The target is a DUF1795 domain-containing protein from unclassified Betaproteobacteria.

Target sequence: MSNAERSFFADMPGVPKHSAQKAKTGSGDDYTRDTYLVEAGEEAFVVQTAVFPASVDTSNPRGNLQAGLDNAVKNMDGKAWKSVNWTTVQGLLAADVVGARNGHAIRSFSLMDGRRIVALTYAGPPGSANSSNATRFVKSLRIAR

Starting antibody Fv, numbered sequentially along each chain: VH: DVQLQESGPSLVKPSQTLSLTCSVTGDSGDFGSLSWIRKFPGNRLEYMGYVLFDGTTYYNPSLKSRISITRDTSKNQYYLDLNSVTTEDTATYYCANTSRGYWGQGTLVTVSA VL: DIVLTQSPATLSVTPGNSVSLSCRASQSVGNNLHWYQQKSHESPRLLIKAASTLQSGIPSRFSGSGSGTDFTLSINSVETEDFGMYFCQQNLHLPETFGGGTKLEIK

Predicted structure:
Amino acid sequence: MSNAERSFFADMPGVPKHSAQKAKTGSGDDYTRDTYLVEAGEEAFVVQTAVFPASVDTSNPRGNLQAGLDNAVKNMDGKAWKSVNWTTVQGLLAADVVGARNGHAIRSFSLMDGRRIVALTYAGPPGSANSSNATRFVKSLRIAR
Amino acid sequence: DVQLQESGPSLVKPSQTLSLTCSVTGDSGDFGSLSWIRKFPGNRLEYMGYVLFDGTTYYNPSLKSRISITRDTSKNQYYLDLNSVTTEDTATYYCANTSRGYWGQGTLVTVSA
Amino acid sequence: DIVLTQSPATLSVTPGNSVSLSCRASQSVGNNLHWYQQKSHESPRLLIKAASTLQSGIPSRFSGSGSGTDFTLSINSVETEDFGMYFCQQNLHLPETFGGGTKLEIK
């Protein structure tokens, strides 16, 4: 399974529900966020992607990714990540984080490719953040060349 | 088992905001999506939108300018706000996870002067 | 939006007989078509997921078939507890949509 987006590929365990919704930057500018969702059993698999408008400074990908993590952590138990690991994918900076939501495992893998952010988020039963399903999903991200 | 229960006022005046709460109990309430669906008199069902475990929302375009779905992580509660209601918004409102087939009991909301 | 058209609108049956309920989608939903039962004053009860997967706790007299645009819910040897509303739901395309329902009633 792959996303039909021209700039990246991610493997999902089913045909995703897709939506495109408007979002706003910190300065109030509009952009579109695309969400792809598969729910299977006690697990959920989400791909979120957007291209930031010129008003957003994307010259500091670590700062851009950190801002996304700071926003997402508001929904986590303790409002904190259990772990944050910075890595690279095809030379691009990526963040691999683990958290919990009402005790359920959350693992998210995000990167910046120019003005595009791509985030893969797995949710599953307690203790599943490093399961084969979670790992296979988050490691499936590829940037198209 | 997951249990969903809607609560809120049963009567709302036109032009006001309809506000409902979905309380989720049980093992698995937050690892997927929470949706709001309404059933009109005459049994037509309308999907209103969802919020995901990470706060991401989807709203049915027919309601996009009037609807807000939010959550409170500390209380395991989800909220529906529907602005500027008219009598055509009279319906039974459900919260649900439609992918897993869990629905609340529904709450009838009447919009009347 | 995907329109789900259910037929018949009402189906009268004598307990012990078998029935089939139809749901047709305006465009393909693959196997992402689900069947619910809803009795008066109750929440919807999921019977069949993904066109044909019988849910836990649902009697084996219920079955589902179809794919793409044409779907059928079958009830073999209807029992008195089966009377009520039945509707189909698709959740592949947003917004999710529902059929208008089939009322199953005693003949």
């Amino acid at each position: 399974m792959s996303n039909a987006e021209r700039s990246f590929f991610a493997d999902m365990p089913g045909v995703p529900k897709h939506s495109a919704q408007k979002a706003k930057t910190g300065s109030g500018d509009d952009y579109t966020r695309d969400t792809y969702l598969v729910e299977a059993g006690e697990e959920a698999f989400v791909v979120q992607t957007a291209v930031f408008p010129a008003s957003v400074d994307t010259s500091n990908p670590r700062g851009n990714l950190q801002a996304g993590l700071d926003n997402a952590v508001k929904n986590m138990d303790g409002k904190a990540w259990k772990s944050v690991n910075w890595t690279t994918v095809q030379g691009l900076l990526a963040a691999d984080v683990v958290g919990a939501r009402n005790g359920h495992a959350i693992r998210s893998f995000s990167l910046m490719d120019g003005r595009r952010i791509v985030a893969l988020t797995y949710a599953g039963p307690p203790g599943s953040a490093n399961s084969s399903n979670a790992t296979r999903f988050v490691k499936s991200l590829r940037i198209a060349r | 088992d997951v249990q969903l229960q809607e609560s809120g006022p049963s009567l709302v005046k036109p032009s006001q905001t309809l506000s409902l709460t979905c309380s989720v109990t049980g093992d698995s309430g937050d690892f997927g999506s929470l949706s709001w669906i309404r059933k009109f008199p005459g049994n037509r069902l309308e999907y209103m939108g969802y919020v995901l475990f990470d706060g991401t929302t989807y709203y049915n375009p027919s309601l996009k300018s009037r609807i807000s779905i939010t959550r409170d992580t500390s209380k395991n509660q989800y909220y529906l706000d529907l602005n500027s209601v008219t009598t055509e918004d009279t319906a039974t409102y459900y919260c649900a996870n439609t992918s897993r087939g869990y629905w609340g009991q529904g709450t009838l909301v009447t919009v009347s002067a | 939006d995907i329109v789900l058209t259910q037929s018949p609108a009402t189906l009268s049956v004598t307990p012990g007989n078998s029935v089939s309920l139809s749901c047709r989608a305006s465009q393909s939903v693959g196997n992402n078509l689900h069947w619910y039962q809803q009795k008066s004053h109750e929440s919807p009860r999921l019977l069949i997921k993904a066109a044909s997967t019988l849910q836990s706790g649902i009697p084996s007299r219920f079955s589902g078939s179809g794919s793409g645009t044409d779907f059928t819910l079958s009830i073999n040897s209807v029992e008195t507890e089966d009377f009520g509303m039945y509707f189909c739901q698709q959740n592949l395309h947003l917004p999710e949509t529902f059929g208008g329902g089939t009322k199953l009633e005693i003949k």

Every structure and effect on binding here is a computational judgment of a predicted interface, not a measurement.

## Mutant 1

Heavy Tyr58→Gly + heavy Asn97→His likely makes the antibody a far looser binder than its parent, the starting design. Tyr58 in CDR-H2 rests against target Ser19 and Gln21, while Asn97 in CDR-H3 grazes target Glu39. The mutant cannot be placed reliably. Losing the aromatic surface may contribute, but the replacements are not separated.

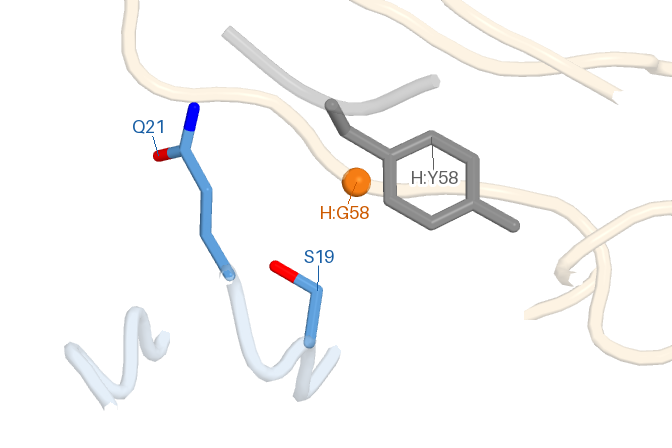
Heavy Tyr58→Gly with target Ser19 and Gln21; close-ups show old side chains in gray, new ones in orange and target residues in blue. These views use one predicted model apiece and draw its polar contacts as dashes; some don't hold up in repeat predictions, and the text doesn't count them.

## Mutant 2

Introduced into CDR-H1, heavy Asp30→Ser improves predicted affinity. Asp30 forms a salt bridge with target Arg101 and a hydrogen bond with target Asn102, whereas serine keeps no lasting contact. Heavy Asp54 also loses its backbone hydrogen bond to target Asn75. These losses do not explain the gain. The mutant becomes the parent.

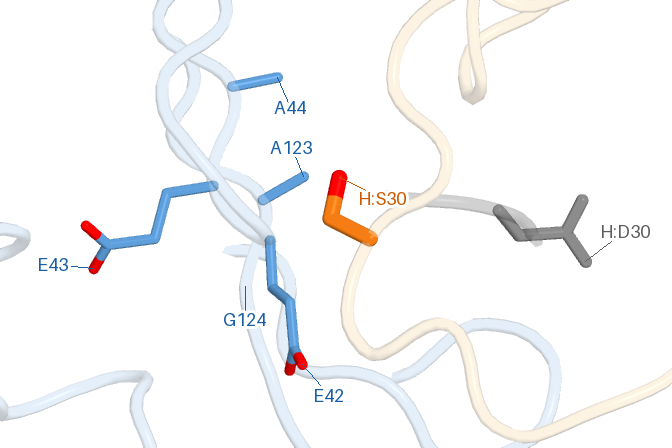
Heavy Asp30→Ser with target Glu42, Glu43, Ala44, Ala123 and Gly124, the old binder overlaid on the new pose.

## Mutant 3

Consider heavy Ser30→Thr + light Leu92→Phe. Relative to the parent, computed affinity is sharply lowered. Threonine just reaches target His104, and phenylalanine in CDR-L3 lies against target Val15, as leucine does. Backbone-mediated hydrogen bonds are even gained elsewhere, so the contacts leave the drop unexplained.

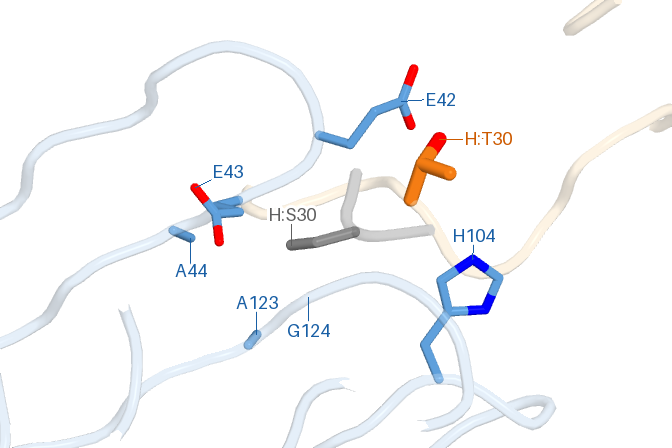
Heavy Ser30→Thr with target Glu42, Glu43, Ala44, His104, Ala123 and Gly124.

## Mutant 4

In the heavy Ser33→Leu + light Leu94→Ala mutant, the modelled hold on the target is stronger. Heavy position 33, in CDR-H1, trades hydrogen bonds to target Glu39 for nonpolar contact with target Leu37. Light position 94, in CDR-L3, leaves target Lys17, settles against target Ser19 and bonds backbone to backbone with target His18. The smaller side chain may let the loop approach that strand, though either replacement could supply the gain. Both carry forward.

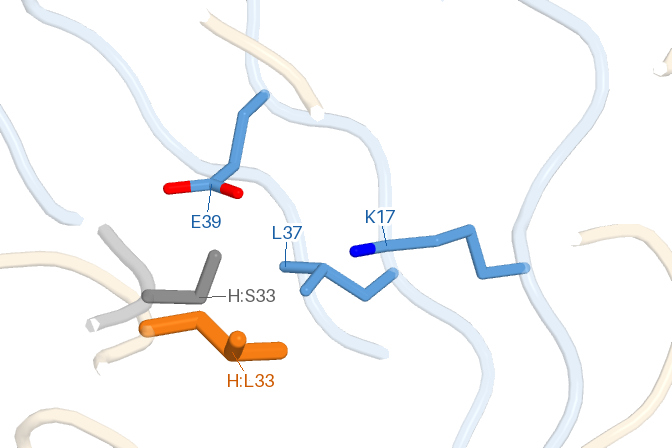
Heavy Ser33→Leu with target Lys17, Leu37 and Glu39.

## Mutant 5

Heavy Gly55→Lys is predicted to be strongly destabilizing for binding. The CDR-H2 glycine only brushes Asn75 on a target helix, and lysine yields no dependable pose. The site may lack room for a long side chain, or the loop may need glycine's backbone freedom.

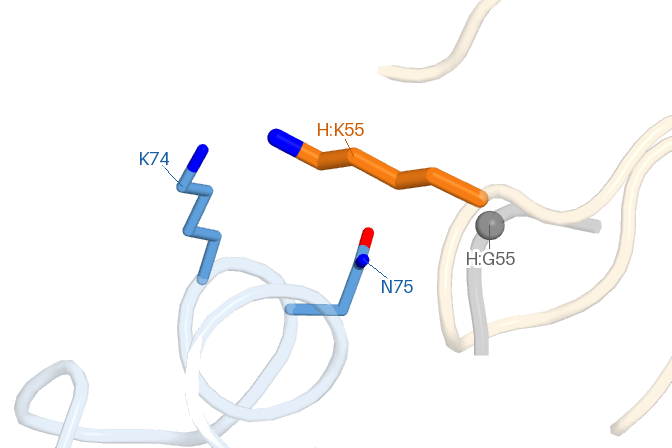
Heavy Gly55→Lys with target Lys74 and Asn75, the mutant overlaid on the parent's pose.

## Mutant 6

Heavy Gly55→His + light Glu96→Asp seems to hurt predicted binding. Histidine gains packing and a hydrogen bond with target Asn75, but neighboring heavy Asp54 loses its backbone bond to that residue. In CDR-L3, the shorter aspartate preserves the salt bridge to target Lys17. A disturbed CDR-H2 would fit both substitutions at 55, although the aspartate may share the cost.

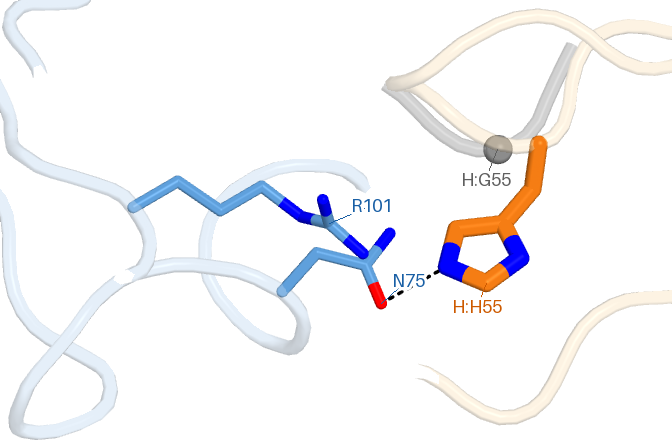
Heavy Gly55→His with target Asn75 and Arg101.

## Mutant 7

Heavy Phe53→Tyr likely loosens binding greatly. This CDR-H2 ring sits on a largely nonpolar patch formed by target Val46, Ile106, Thr121 and Ala123, beside Arg101. Tyrosine gains a backbone hydrogen bond to Arg101 but loses Val46 and Ala123. The patch probably accommodates the added hydroxyl poorly.

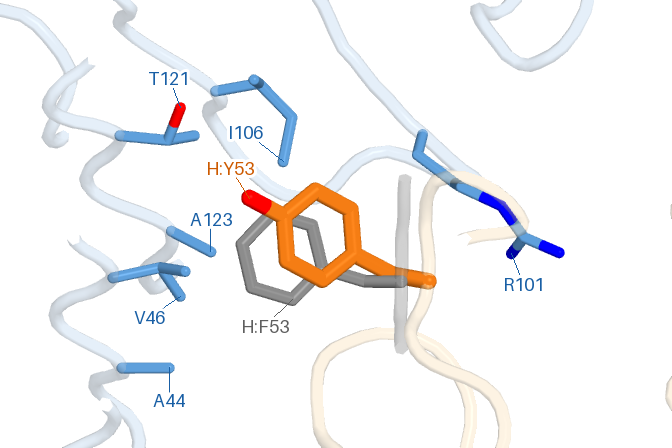
Heavy Phe53→Tyr with target Ala44, Val46, Arg101, Ile106, Thr121 and Ala123.

## Mutant 8

Introducing heavy Phe53→His + heavy Ser99→Gly severely compromises computed affinity. No convincing pose emerges. Histidine offers the nonpolar patch a smaller, polar ring, while glycine removes the hydroxyl from a CDR-H3 serine that hydrogen-bonds to target Lys17 and Glu39. Either could be costly.

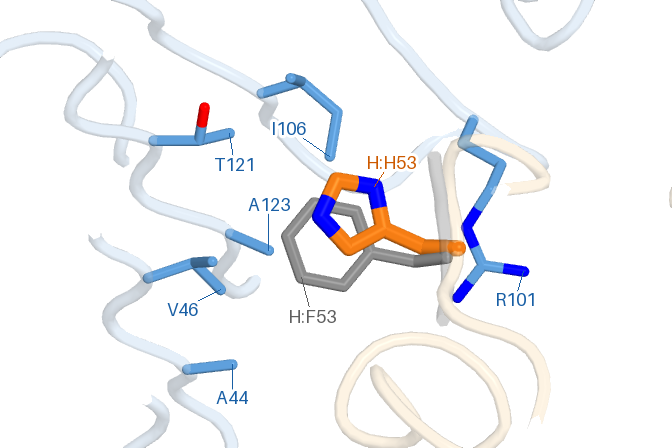
Heavy Phe53→His with target Ala44, Val46, Arg101, Ile106, Thr121 and Ala123, the mutant overlaid on the parent's pose.

## Mutant 9

Consider heavy Gly32→Leu + heavy Leu33→Val. Predicted affinity rises above the parent's. Where glycine only skims the target, leucine nestles against target Glu43, Ala44, His104 and Ala123. Valine retains target Leu37 and adds contact with target Glu39. Fuller packing by CDR-H1 plausibly outweighs the loss of heavy Arg100's salt bridge to Glu39. The pair is kept, with neither replacement's share isolated.

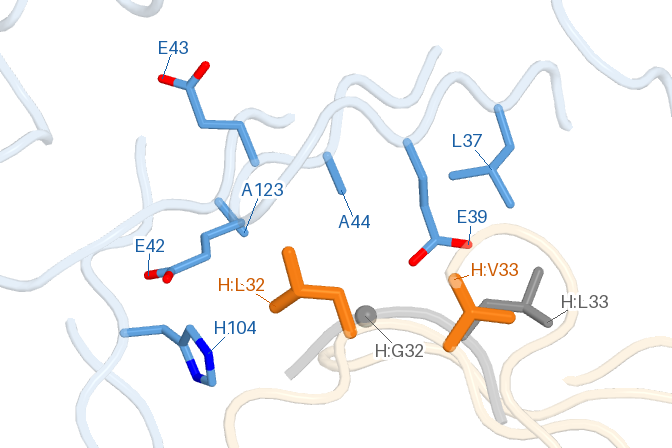
Heavy Gly32→Leu + heavy Leu33→Val with target Leu37, Glu39, Glu42, Glu43, Ala44, His104 and Ala123.

## Mutant 10

In the heavy Leu34→Gln + light Glu96→Leu mutant, the expected hold is weaker. Heavy position 34, in CDR-H1, stays clear of the target with either residue. Light Leu96 still touches target Lys17 but cannot form glutamate's salt bridge. The lost charge pair is a plausible cause, though glutamine could also unsettle the heavy domain.

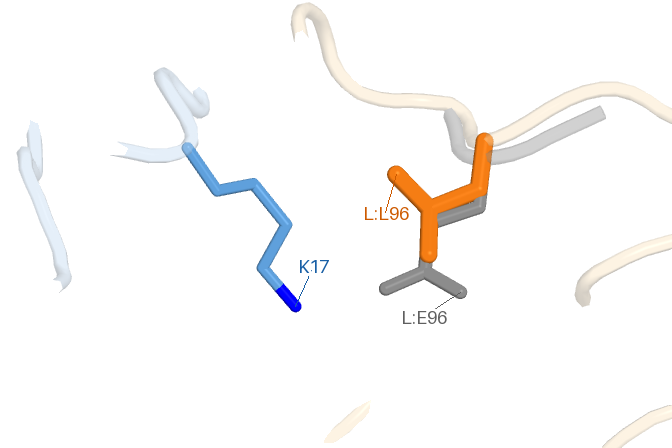
Light Glu96→Leu with target Lys17.

## Mutant 11

Heavy Leu32→Gly + heavy Leu52→Phe is modelled as highly destabilizing for binding. Glycine removes the side chain lying against target Glu43, Ala44, His104 and Ala123, and phenylalanine adds bulk where CDR-H2 meets target Val46. The pose becomes uncertain. Earlier parents manage with Gly32, so crowding at 52 may contribute.

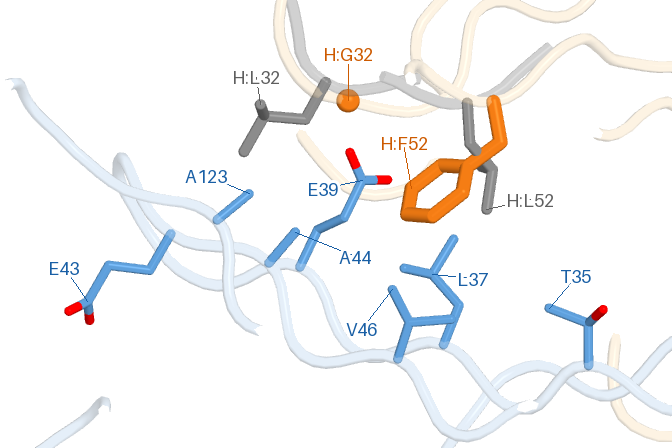
Heavy Leu32→Gly + heavy Leu52→Phe with target Thr35, Leu37, Glu39, Glu43, Ala44, Val46 and Ala123.

## Mutant 12

Heavy Phe53→Trp + light Asn91→Glu appears to harm computed binding. Tryptophan keeps phenylalanine's contacts and adds packing with target Ala44 and Arg101. Light position 91, in CDR-L3, remains at the fringe of target Lys17, and glutamate forms no salt bridge. The broader contact brings no net benefit, and the source of the decline is unclear.

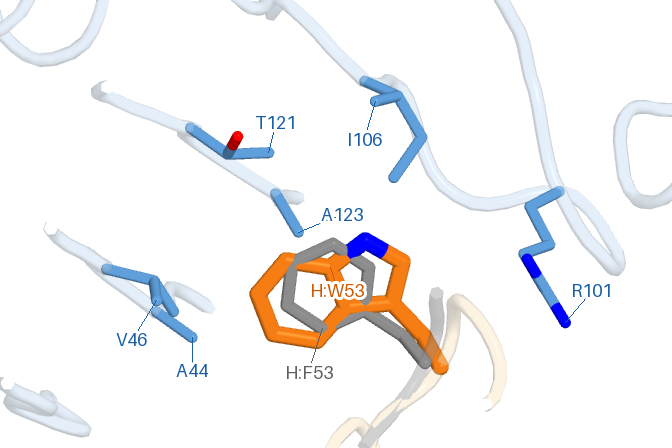
Heavy Phe53→Trp with target Ala44, Val46, Arg101, Ile106, Thr121 and Ala123.

## Mutant 13

Heavy Gly29→Pro + heavy Asn97→Tyr likely gives a looser binder. Proline, like glycine, hardly reaches target His104, and tyrosine forfeits the hydrogen bond Asn97 now makes to target Glu39. CDR-H1 rearranges: heavy Ser30 and Phe31 gain contacts while heavy Leu32 leaves target Glu43, Ala44 and His104. Both the shift and the missing bond may matter.

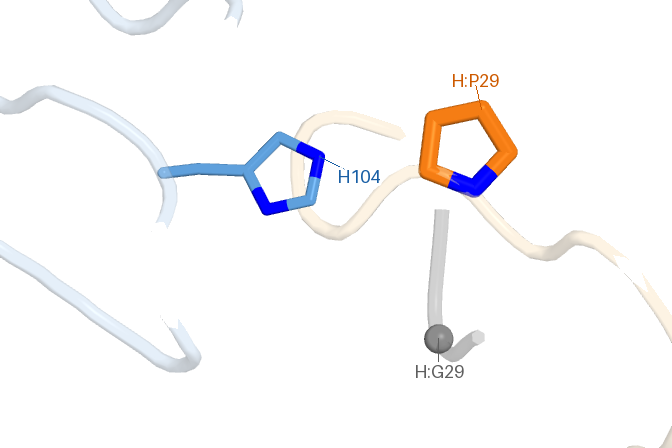
Heavy Gly29→Pro with target His104, the old binder overlaid on the new pose.

## Mutant 14

Introduced alone, light Glu96→Leu compromises predicted affinity. Leucine again touches target Lys17 without a salt bridge, and heavy Leu32 slips off target His104. This replacement therefore suffices for a decline like mutant 10's. Charge probably matters here, although mutant 6 suggests that keeping the bridge is no guarantee.

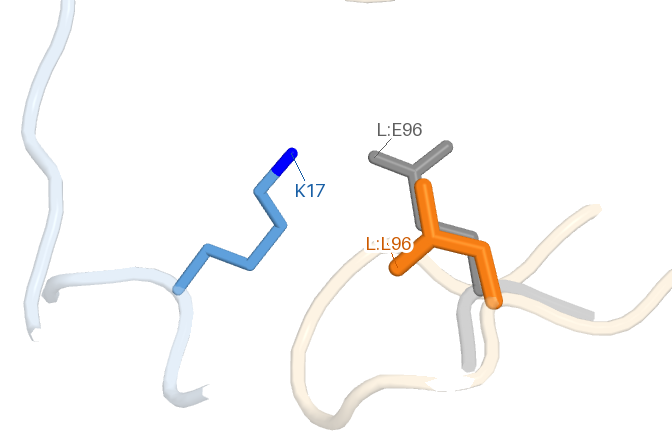
Light Glu96→Leu with target Lys17.

## Mutant 15

Consider heavy Ser28→Leu + heavy Asn97→Ile. Modelled affinity is lowered. In CDR-H1, serine has no settled contact and leucine merely grazes target Arg101 and Asn102. Isoleucine drops the hydrogen bond to target Glu39, while heavy Leu32 and Val33 lose some packing. Every mutant altering Asn97 fares worse, which hints at its value, though each carries a second replacement.

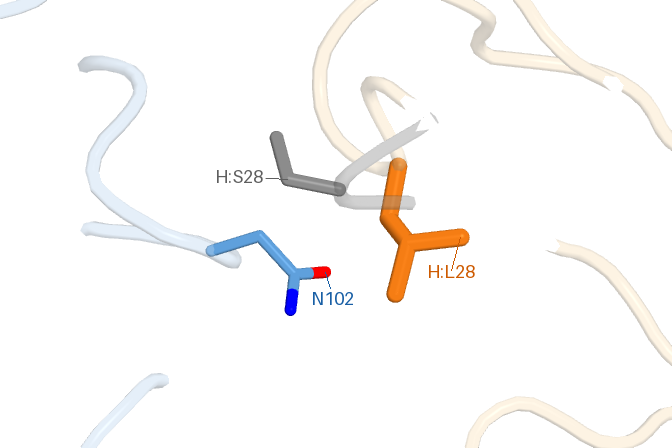
Heavy Ser28→Leu with target Asn102, the old binder overlaid on the new pose.

## Mutant 16

In the heavy Val33→His + light Leu92→Glu mutant, the predicted hold is much weaker. Histidine hydrogen-bonds to target Glu39 but gives up valine's packing on it and on target Leu37. Light positions 92 and 94 both lose their backbone bonds to target His18, and heavy Asp27 approaches the similarly charged target Glu42. Damage at either site could account for the result.

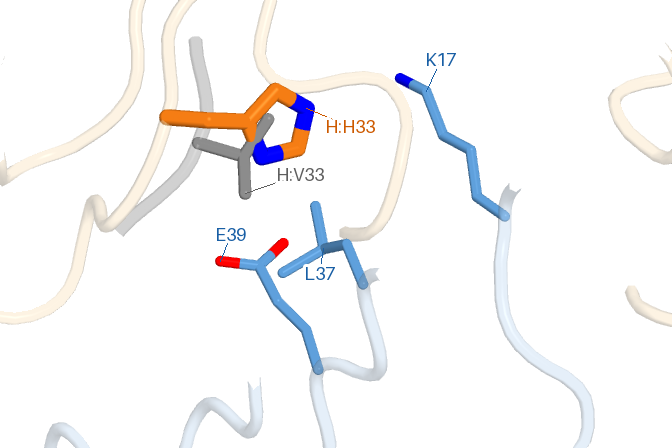
Heavy Val33→His with target Lys17, Leu37 and Glu39.

## What the target favors

The best design is mutant 9, predicted to bind far better than the start and with a confidently modelled interface. It carries heavy Asp30→Ser + heavy Gly32→Leu + heavy Ser33→Val + light Leu94→Ala.

Final sequence: VH: DVQLQESGPSLVKPSQTLSLTCSVTGDSGSFLVLSWIRKFPGNRLEYMGYVLFDGTTYYNPSLKSRISITRDTSKNQYYLDLNSVTTEDTATYYCANTSRGYWGQGTLVTVSA VL: DIVLTQSPATLSVTPGNSVSLSCRASQSVGNNLHWYQQKSHESPRLLIKAASTLQSGIPSRFSGSGSGTDFTLSINSVETEDFGMYFCQQNLHAPETFGGGTKLEIK

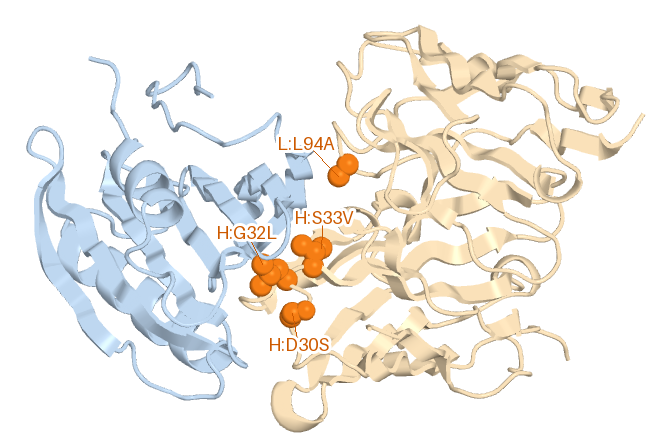
The final complex, with the target in pale blue, the binder in pale orange and side chains that differ from the start as orange spheres.

The predictions favor nonpolar side chains fitted to the target's strands. Heavy Phe53 covers target Val46, Ile106, Thr121 and Ala123, heavy Leu52 adjoins it on Val46, heavy Leu32 reaches target Ala44 and His104, and heavy Val33 meets target Leu37. Heavy Tyr50 and Tyr58 supply aromatic surface around target Ser19.

Among polar contacts, they favor a glutamate at light 96 facing target Lys17, small hydrogen-bonding residues at heavy 97 and 99 facing target Glu39, and backbone bonds from light Leu92 and Ala94 to target His18. Heavy 30 does better as serine than as a salt-bridging aspartate, and heavy 55 is best left as glycine.

The clearest things to avoid, each predicted to hurt on its own, are tyrosine at heavy 53, lysine at heavy 55 and leucine at light 96. Paired replacements also counsel caution over other rings at heavy 53, bulk at heavy 52, and CDR-H1 changes that displace Leu32.